The target is a GrpB family protein from the Terrabacteria group.

Target sequence: MFTAVHASLTEALGPLVVGVEHVGSTAVPGLAAKPVVDVDLVIEDTAEEPSYLPTLERLGYRLVLREPWWHGHRMLLSPAEDVNLHVWPRNAPEPVRHRLFRDWLRSHPEDRERYAAAKRRLARDTAHRPRDYSLAKNDVIDEIYARIFAA

Starting binder sequence: MTKIFRILIDPKNMESFKEKHREYLEKLGLPPDDFYIMLKAYSKVYSELRKLKKEGIKFIMEFKLEPTPDGKKVEVEIKLIPIEN

Backbone model:
């Protein structure tokens, strides 16, 4: 679970760790989610891959996505594929957005239900139209962020 | 006074992205409280920004900073202007 992941990352990477957060749907009690934990690991610089990738690989993680064009993002999978480990450099906006989204859904049952219902509806209505699914999901997420920033 | 800043983003040369990102945050002169204002502006253009970066299209990121009427805060608007190859 997240507590064990947090401890192992902090121990293995030490002072390199700027922050570790549980994000995504599994971080919101009462929100239906796939049994995959999303973790945001923030370090100083993701471009310095030798400083952190070998250590993460010794912990059993496998690099599956490198998106330097998207705020320096990397993603690794745990051996059981039950943890998505997102790695971001300091000052990347995405970990902050993820935390705001999580905290809002934790405290706003109406938006939590709007999001859950939208995901169920989109899974039914766009099963063979992936473009429509992506666009409709972004609309719901954007509406929630609009409410977050209006508060 | 209204201020406009522009920075060129080349998604295909991302090794310099962190330095450019820090650079334009410093040019905007925003303290930590105003990072929230920047995040709000980014969130309004999130889908377009991700599309341009994923497709490797160069673009100008244009920031428009307007003081609020009471002068205590700054509103930020972001426009993305794609550049043809």
């Amino acid at each position: 679970m997240f507590t064990a992941v947090h401890a192992s990352l902090t121990e293995a990477l030490g002072p390199l760790v700027v922050g570790v957060e549980h994000v995504g749907s599994t971080a919101v009690p009462g929100l239906a989610a796939k049994p995959v934990v999303d973790v945001d690991l923030v370090i100083e610089d993701t471009a310095e891959e030798p400083s952190y990738l070998p250590t993460l690989e010794r912990l059993g993680y496998r690099l599956v996505l490198r998106e330097p064009w998207w705020h320096g993002h990397r993603m690794l999978l745990s051996p059981a594929e039950d943890v998505n480990l997102h790695v971001w450099p300091r000052n990347a906006p995405e970990p902050v957005r993820h935390r705001l989204f999580r905290d809002w859904l934790r405290s706003h049952p109406e938006d939590r239900e709007r999001y859950a219902a939208a995901k169920r509806r989109l899974a039914r209505d766009t099963a063979h139209r992936p473009r429509d699914y992506s666009l409709a999901k972004n609309d719901v997420i954007d509406e929630i962020y609009a409410r977050i920033f209006a508060a | 006074m209204t201020k406009i800043f522009r920075i060129l983003i080349d998604p295909k040369n991302m090794e310099s992205f962190k330095e450019k990102h820090r650079e334009y945050l410093e040019k905007l002169g925003l303290p930590p409280d105003d990072f929230y204002i920047m995040l709000k502006a980014y969130s309004k253009v999130y889908s377009e920004l991700r599309k341009l970066k994923k497709e490797g299209i160069k673009f100008i990121m244009e920031f428009k900073l307007e003081p609020t009427p009471d002068g205590k805060k700054v509103e930020v608007e972001i426009k993305l202007i794609p550049i043809e190859n």

All structures and binding outcomes described here are computed rather than measured.

Glutamine in place of the binder's Arg50, with phenylalanine in place of Lys64, yields a binder predicted to grip the target less firmly than the starting design. Position 50 lies in helix 2 and position 64 in strand 2. Neither design can be placed reliably on the target, so contacts cannot explain the decline. Both substitutions are dropped.

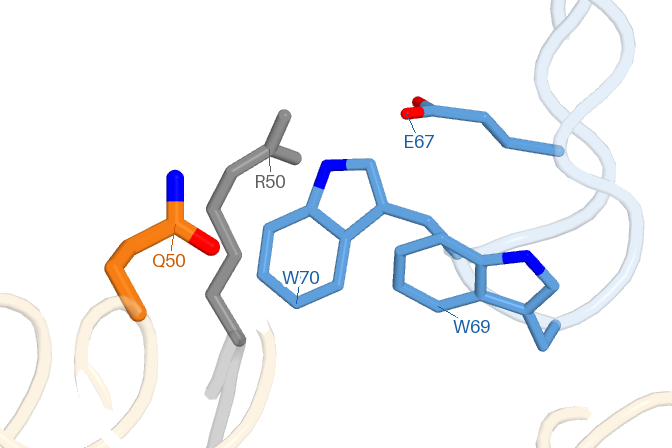
Glutamine (orange) in place of Arg50 (gray), with target residues Glu67, Trp69 and Trp70 in blue. Throughout, dashed lines are the polar contacts of just the one model drawn; the text follows the consensus of the predictions, so the two can differ.

Introduce tyrosine in place of His21, in the binder's helix 1, and what you get is essentially no shift in predicted binding. How the binder sits remains uncertain with either ring, and histidine stays.

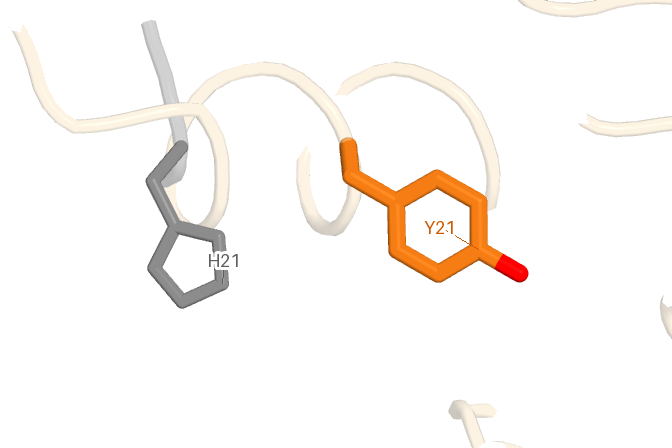
Tyrosine in place of His21, with the old binder laid onto the new pose and no target residue near enough to draw.

With lysine in place of Leu39, in helix 2, the binder's affinity is estimated to be lower than that of the starting design. A charge may be unwelcome at this hydrophobic position, though there is no dependable pose against which to check that idea.

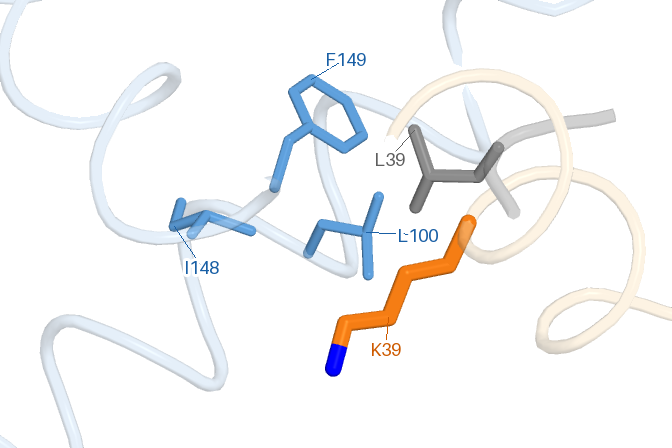
Lysine in place of Leu39 near target Leu100, Ile148 and Phe149, with the old binder laid onto the new pose.

Tryptophan in place of Lys18, in helix 1, gives a binder expected to hold the target less firmly than the starting design does. A flexible, charged side chain becomes a bulky aromatic one, but the binder's placement is too uncertain to show why this hurts.

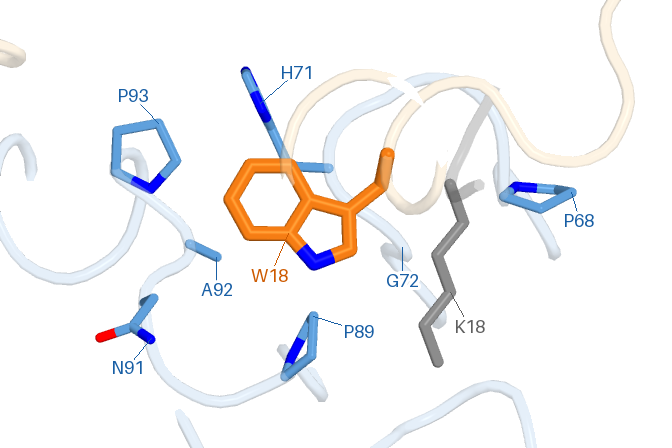
Tryptophan in place of Lys18 near target His71, Pro89, Asn91 and Pro93, with the old binder laid onto the new pose.

Put valine in place of Leu25, also in helix 1, and predicted binding improves on the start. The binder now has a credible pose, although Val25 makes no consistent contact with the target. The shorter, branched side chain may therefore act indirectly, perhaps through the way the helix packs. This becomes the best design so far, and Val25 is carried forward.

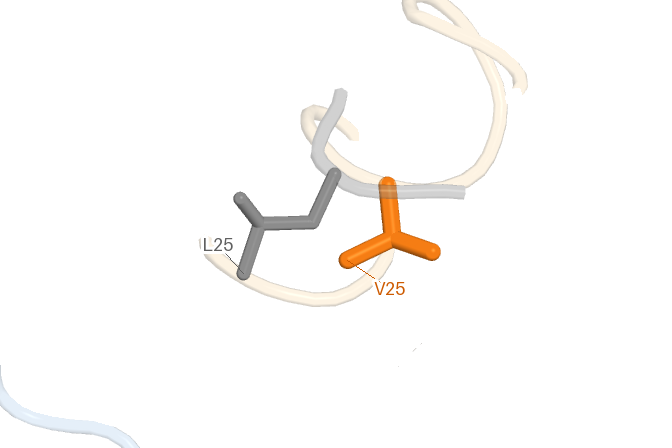
Valine in place of Leu25, with no target residue near enough to draw.

The variant with serine in place of Phe17 and tyrosine in place of Leu49 has an estimated affinity far below that of the best design so far. Phe17, in helix 1, lies against the target's His71, Pro89, Asn91, Ala92 and Pro93, while Leu49, in helix 2, meets target Trp70. After the change, the binder has no reliable placement. Serine probably gives up hydrophobic packing and tyrosine may crowd its site, but their effects cannot be separated.

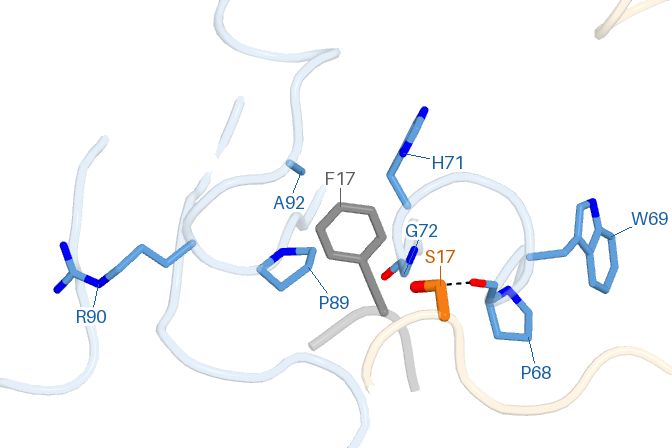
Serine in place of Phe17, with target residues including His71, Pro89 and Ala92.

Histidine in place of Tyr42 and alanine in place of Lys53, both in helix 2, yield a binder modelled to grip far less firmly than the best design so far. Tyr42 hydrogen-bonds to the target's His71 and Glu94 and rests against His71, Pro93 and Arg97. Lys53 lies along target Trp69 and Trp70. The variant's pose is uncertain. Histidine may be too short to reach tyrosine's partners, and alanine lacks the long chain that lysine lays against aromatic rings, so either could be responsible.

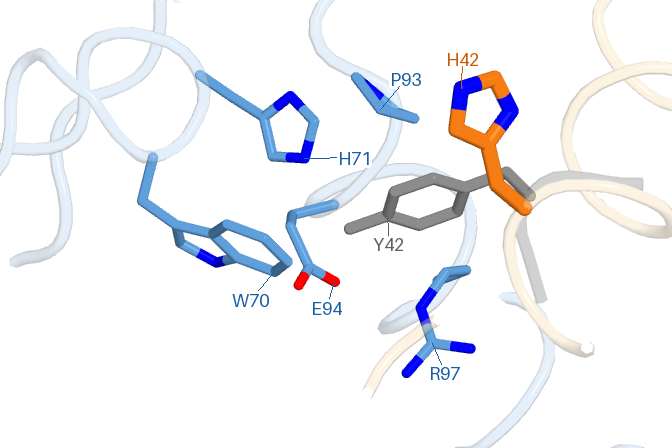
Histidine in place of Tyr42, with target Trp70, His71, Pro93, Glu94 and Arg97.

Introduce glutamate in place of Phe17 along with tryptophan in place of Lys18, and predicted binding falls steeply from the best design so far. The pair removes both the packing ring of Phe17 and the charge with which Lys18 forms a salt bridge to target Glu44, and no trustworthy pose remains. Both trials that make position 17 polar fare badly, which suggests a need for a hydrophobic residue, though neither isolates it.

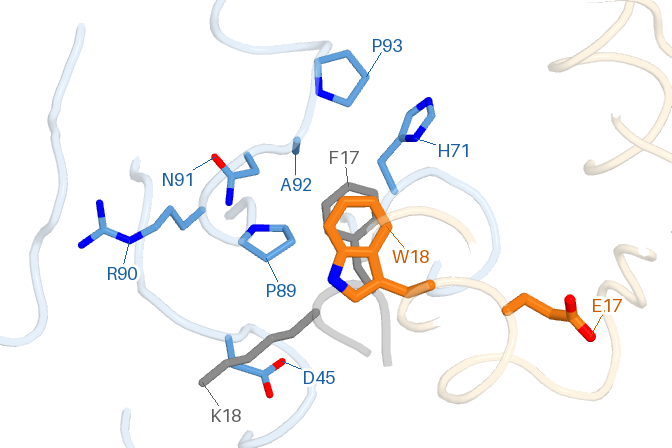
Glutamate in place of Phe17 and tryptophan in place of Lys18, laid onto the earlier design's pose near target Asp45, His71, Pro89 and Asn91.

With serine in place of Met61, in strand 2, the binder's affinity is estimated to be far higher than that of the best design so far. Met61 has no lasting target contact, and Ser61 only grazes target His71, but the whole binder shifts. Its His21 now leans on and hydrogen-bonds to target Arg99, which also bonds to the backbone of binder Lys20. Meanwhile Phe17 leaves the target's His71, Pro89 and Asn91. Removing methionine's bulk plausibly lets the binder settle differently, so a residue with little contact of its own can matter greatly. Ser61 joins Val25 in the best design so far.

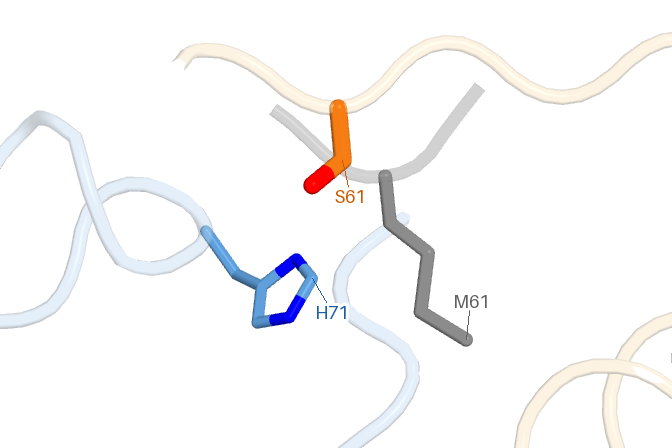
Serine in place of Met61 beside target His71, with the old binder laid onto the new pose.

Leucine in place of Ile83, in a loop, yields a binder predicted to grip about as firmly as the best design so far. Both isomers rest against target Trp69, suggesting that this contact tolerates either branching pattern. Isoleucine stays.

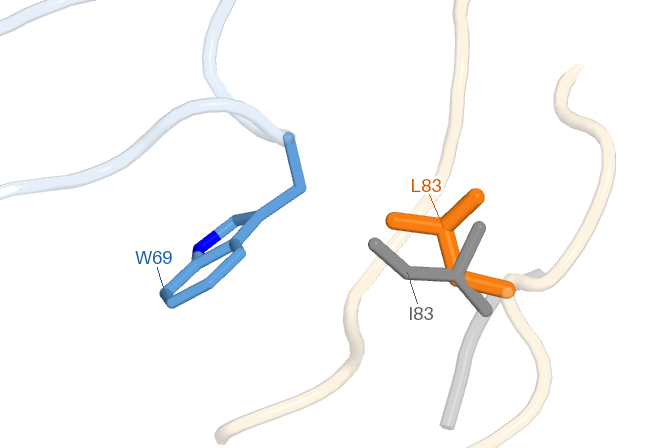
Leucine in place of Ile83, beside target Trp69.

Put arginine in place of Tyr24, in helix 1, and the result is a large decline in computed binding. The tyrosine packs against the target's Glu21, Val96 and Arg99. Arginine gains a salt bridge to target Asp103 but brings its positive charge close to Arg99 and Arg102. Binder Lys20 and His21 also lose their hold on Arg99. Repulsion and lost packing seem to outweigh the salt bridge and the contacts gained elsewhere.

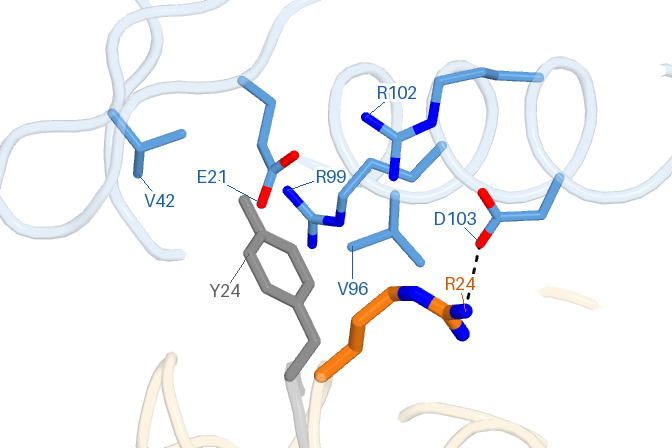
Arginine in place of Tyr24, with target Glu21, Val42, Val96, Arg99, Arg102 and Asp103.

The affinity of the variant with methionine in place of Leu30 is estimated to be much lower than that of the best design so far. Leu30, in the loop between the helices, sits against target Asn91, whereas methionine finds no stable contact. A backbone hydrogen bond to target Arg90 also moves from binder Leu28 to Lys27. The longer, more flexible side chain may seat this loop less well.

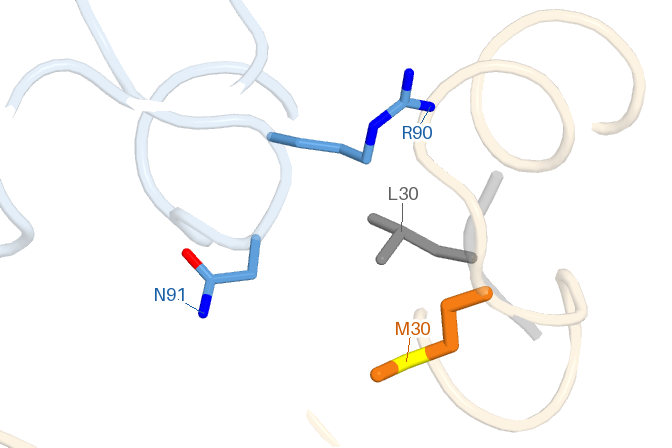
Methionine in place of Leu30, with target Arg90 and Asn91.

Glutamine in place of Lys40, in helix 2, produces a binder expected to hold less firmly than the best design so far. Either side chain touches target Phe149, so the local contact does not explain the loss. Elsewhere, binder Phe17 gains packing, but Lys20, Val25 and Tyr36 lose contacts with the target's Arg99, Val96 and Phe149, respectively. The cost may be spread across the interface.

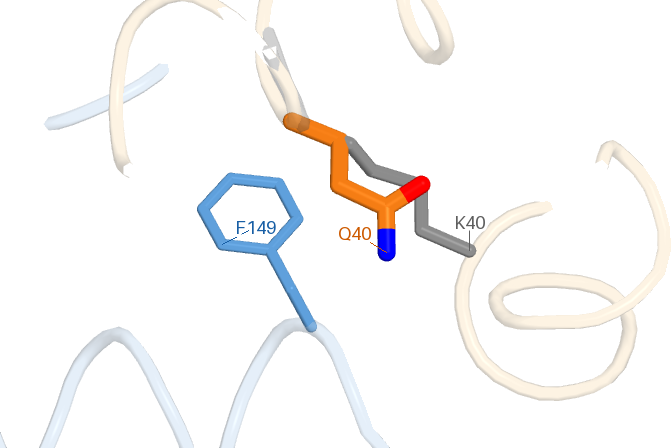
Glutamine in place of Lys40, beside target Phe149.

Introduce isoleucine in place of both Leu30 and Phe59, and what you get is a sharp drop in predicted binding. Ile30 keeps the contact with target Asn91. In strand 2, however, Phe59 packs against target Trp70, while Ile59 merely brushes Trp69. Losing that aromatic pairing is a plausible cause, but contacts along helix 1 are lost too, and the change at position 30 may share the blame.

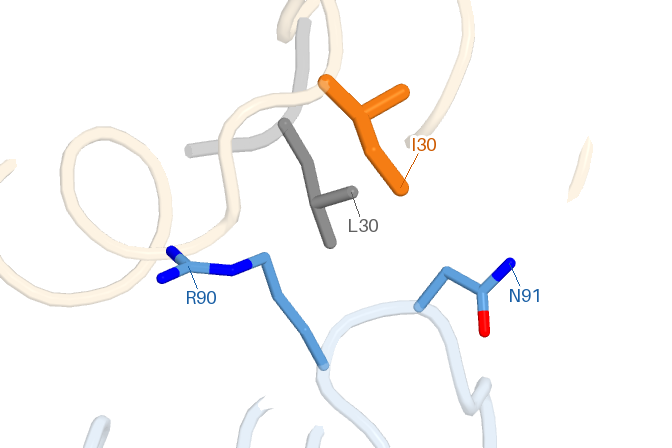
Isoleucine in place of Leu30, with target Arg90 and Asn91.

With aspartate in place of Tyr24, the binder's estimated affinity is far below that of the best design so far. Aspartate forms a salt bridge with target Arg99 but sits near the like-charged Asp103, and binder Lys20 and His21 again lose Arg99. Both charges have now done poorly here. This patch of the target carries charges of both signs, so a neutral ring probably suits it better than either.

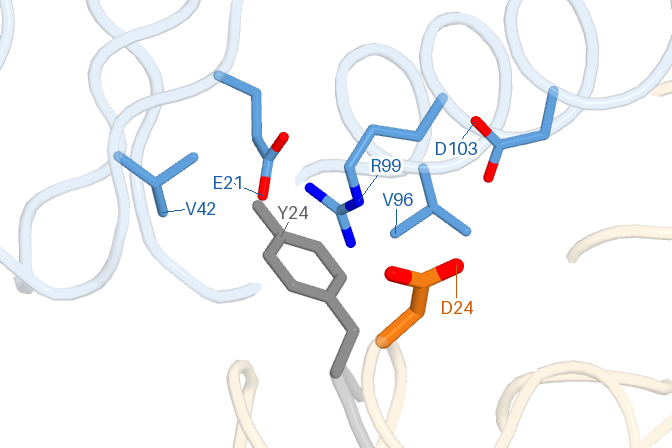
Aspartate in place of Tyr24, with target Glu21, Val42, Val96, Arg99 and Asp103.

Alanine in place of Ser16 and histidine in place of Arg50 yield a binder predicted to grip more firmly than the best design so far. Arg50 touches target Asn138 and forms a salt bridge with Asp142. His50 gives up that bridge, nestles against the target's Ser134, Leu135 and Asn138, and hydrogen-bonds to Asn138. Binder Met14 gains target Phe149 and Phe17 gains target Leu100 and Ile148, while Lys20 and His21 release target Arg99, so those links appear dispensable. Position 16 makes no regular target contact in either design, though alanine may stabilize helix 1. The credit cannot be divided, and both substitutions are kept.

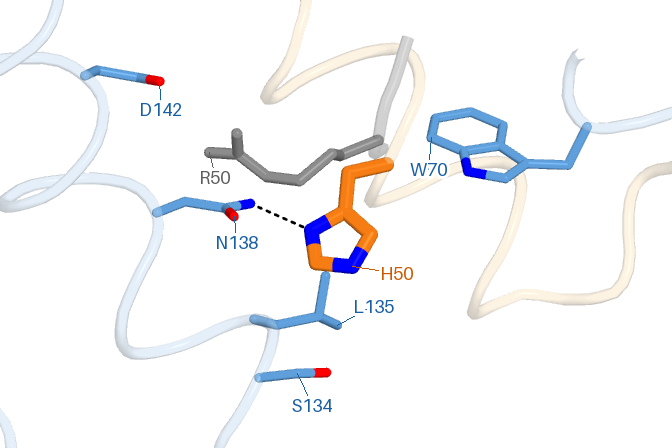
Histidine in place of Arg50, with target Trp70, Ser134, Leu135, Asn138 and Asp142.

The best design overall carries Ala16, Val25, His50 and Ser61. It has a confidently modelled interface and is predicted to bind far better than the start.

Final binder sequence: MTKIFRILIDPKNMEAFKEKHREYVEKLGLPPDDFYIMLKAYSKVYSELHKLKKEGIKFISEFKLEPTPDGKKVEVEIKLIPIEN

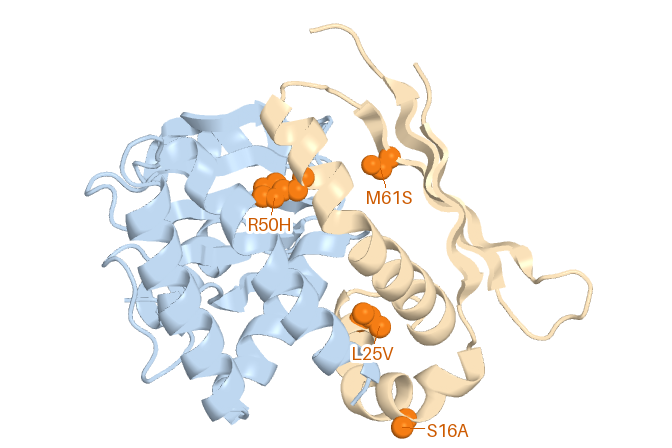
The final complex, with the target in pale blue, the binder in pale orange and the side chains that differ from the start as orange spheres.

The predictions favor a binder that covers this target's nonpolar surfaces with hydrophobic and aromatic side chains. Binder Met14, Phe17, Val25, Phe35, Met38 and Leu39 together cover the target's Pro93, Val96, Leu100, Ile148 and Phe149. Binder Tyr46, Leu49, Lys53, Phe59 and Ile83 gather around target Trp69 and Trp70, with Lys53 also forming a salt bridge to target Glu67. Neutral polar groups supply hydrogen bonds from binder to target: Tyr24 to Asp103, Tyr42 to His71 and Glu94, Ser43 to Arg97, Ser47 to Asp142 and His50 to Asn138. Many of these roles rest only on the modelled structure or on paired substitutions.

Single substitutions give the clearest predicted preferences: tyrosine over either charge at binder position 24, leucine over methionine at 30, lysine over glutamine at 40, and the smaller valine and serine at 25 and 61. Position 83 accepts leucine or isoleucine. The predictions disfavor lysine at 39 and, less certainly, replacing the rings of Phe17, Tyr42 or Phe59. They also argue against trading good packing for a salt bridge when a like charge lies close by.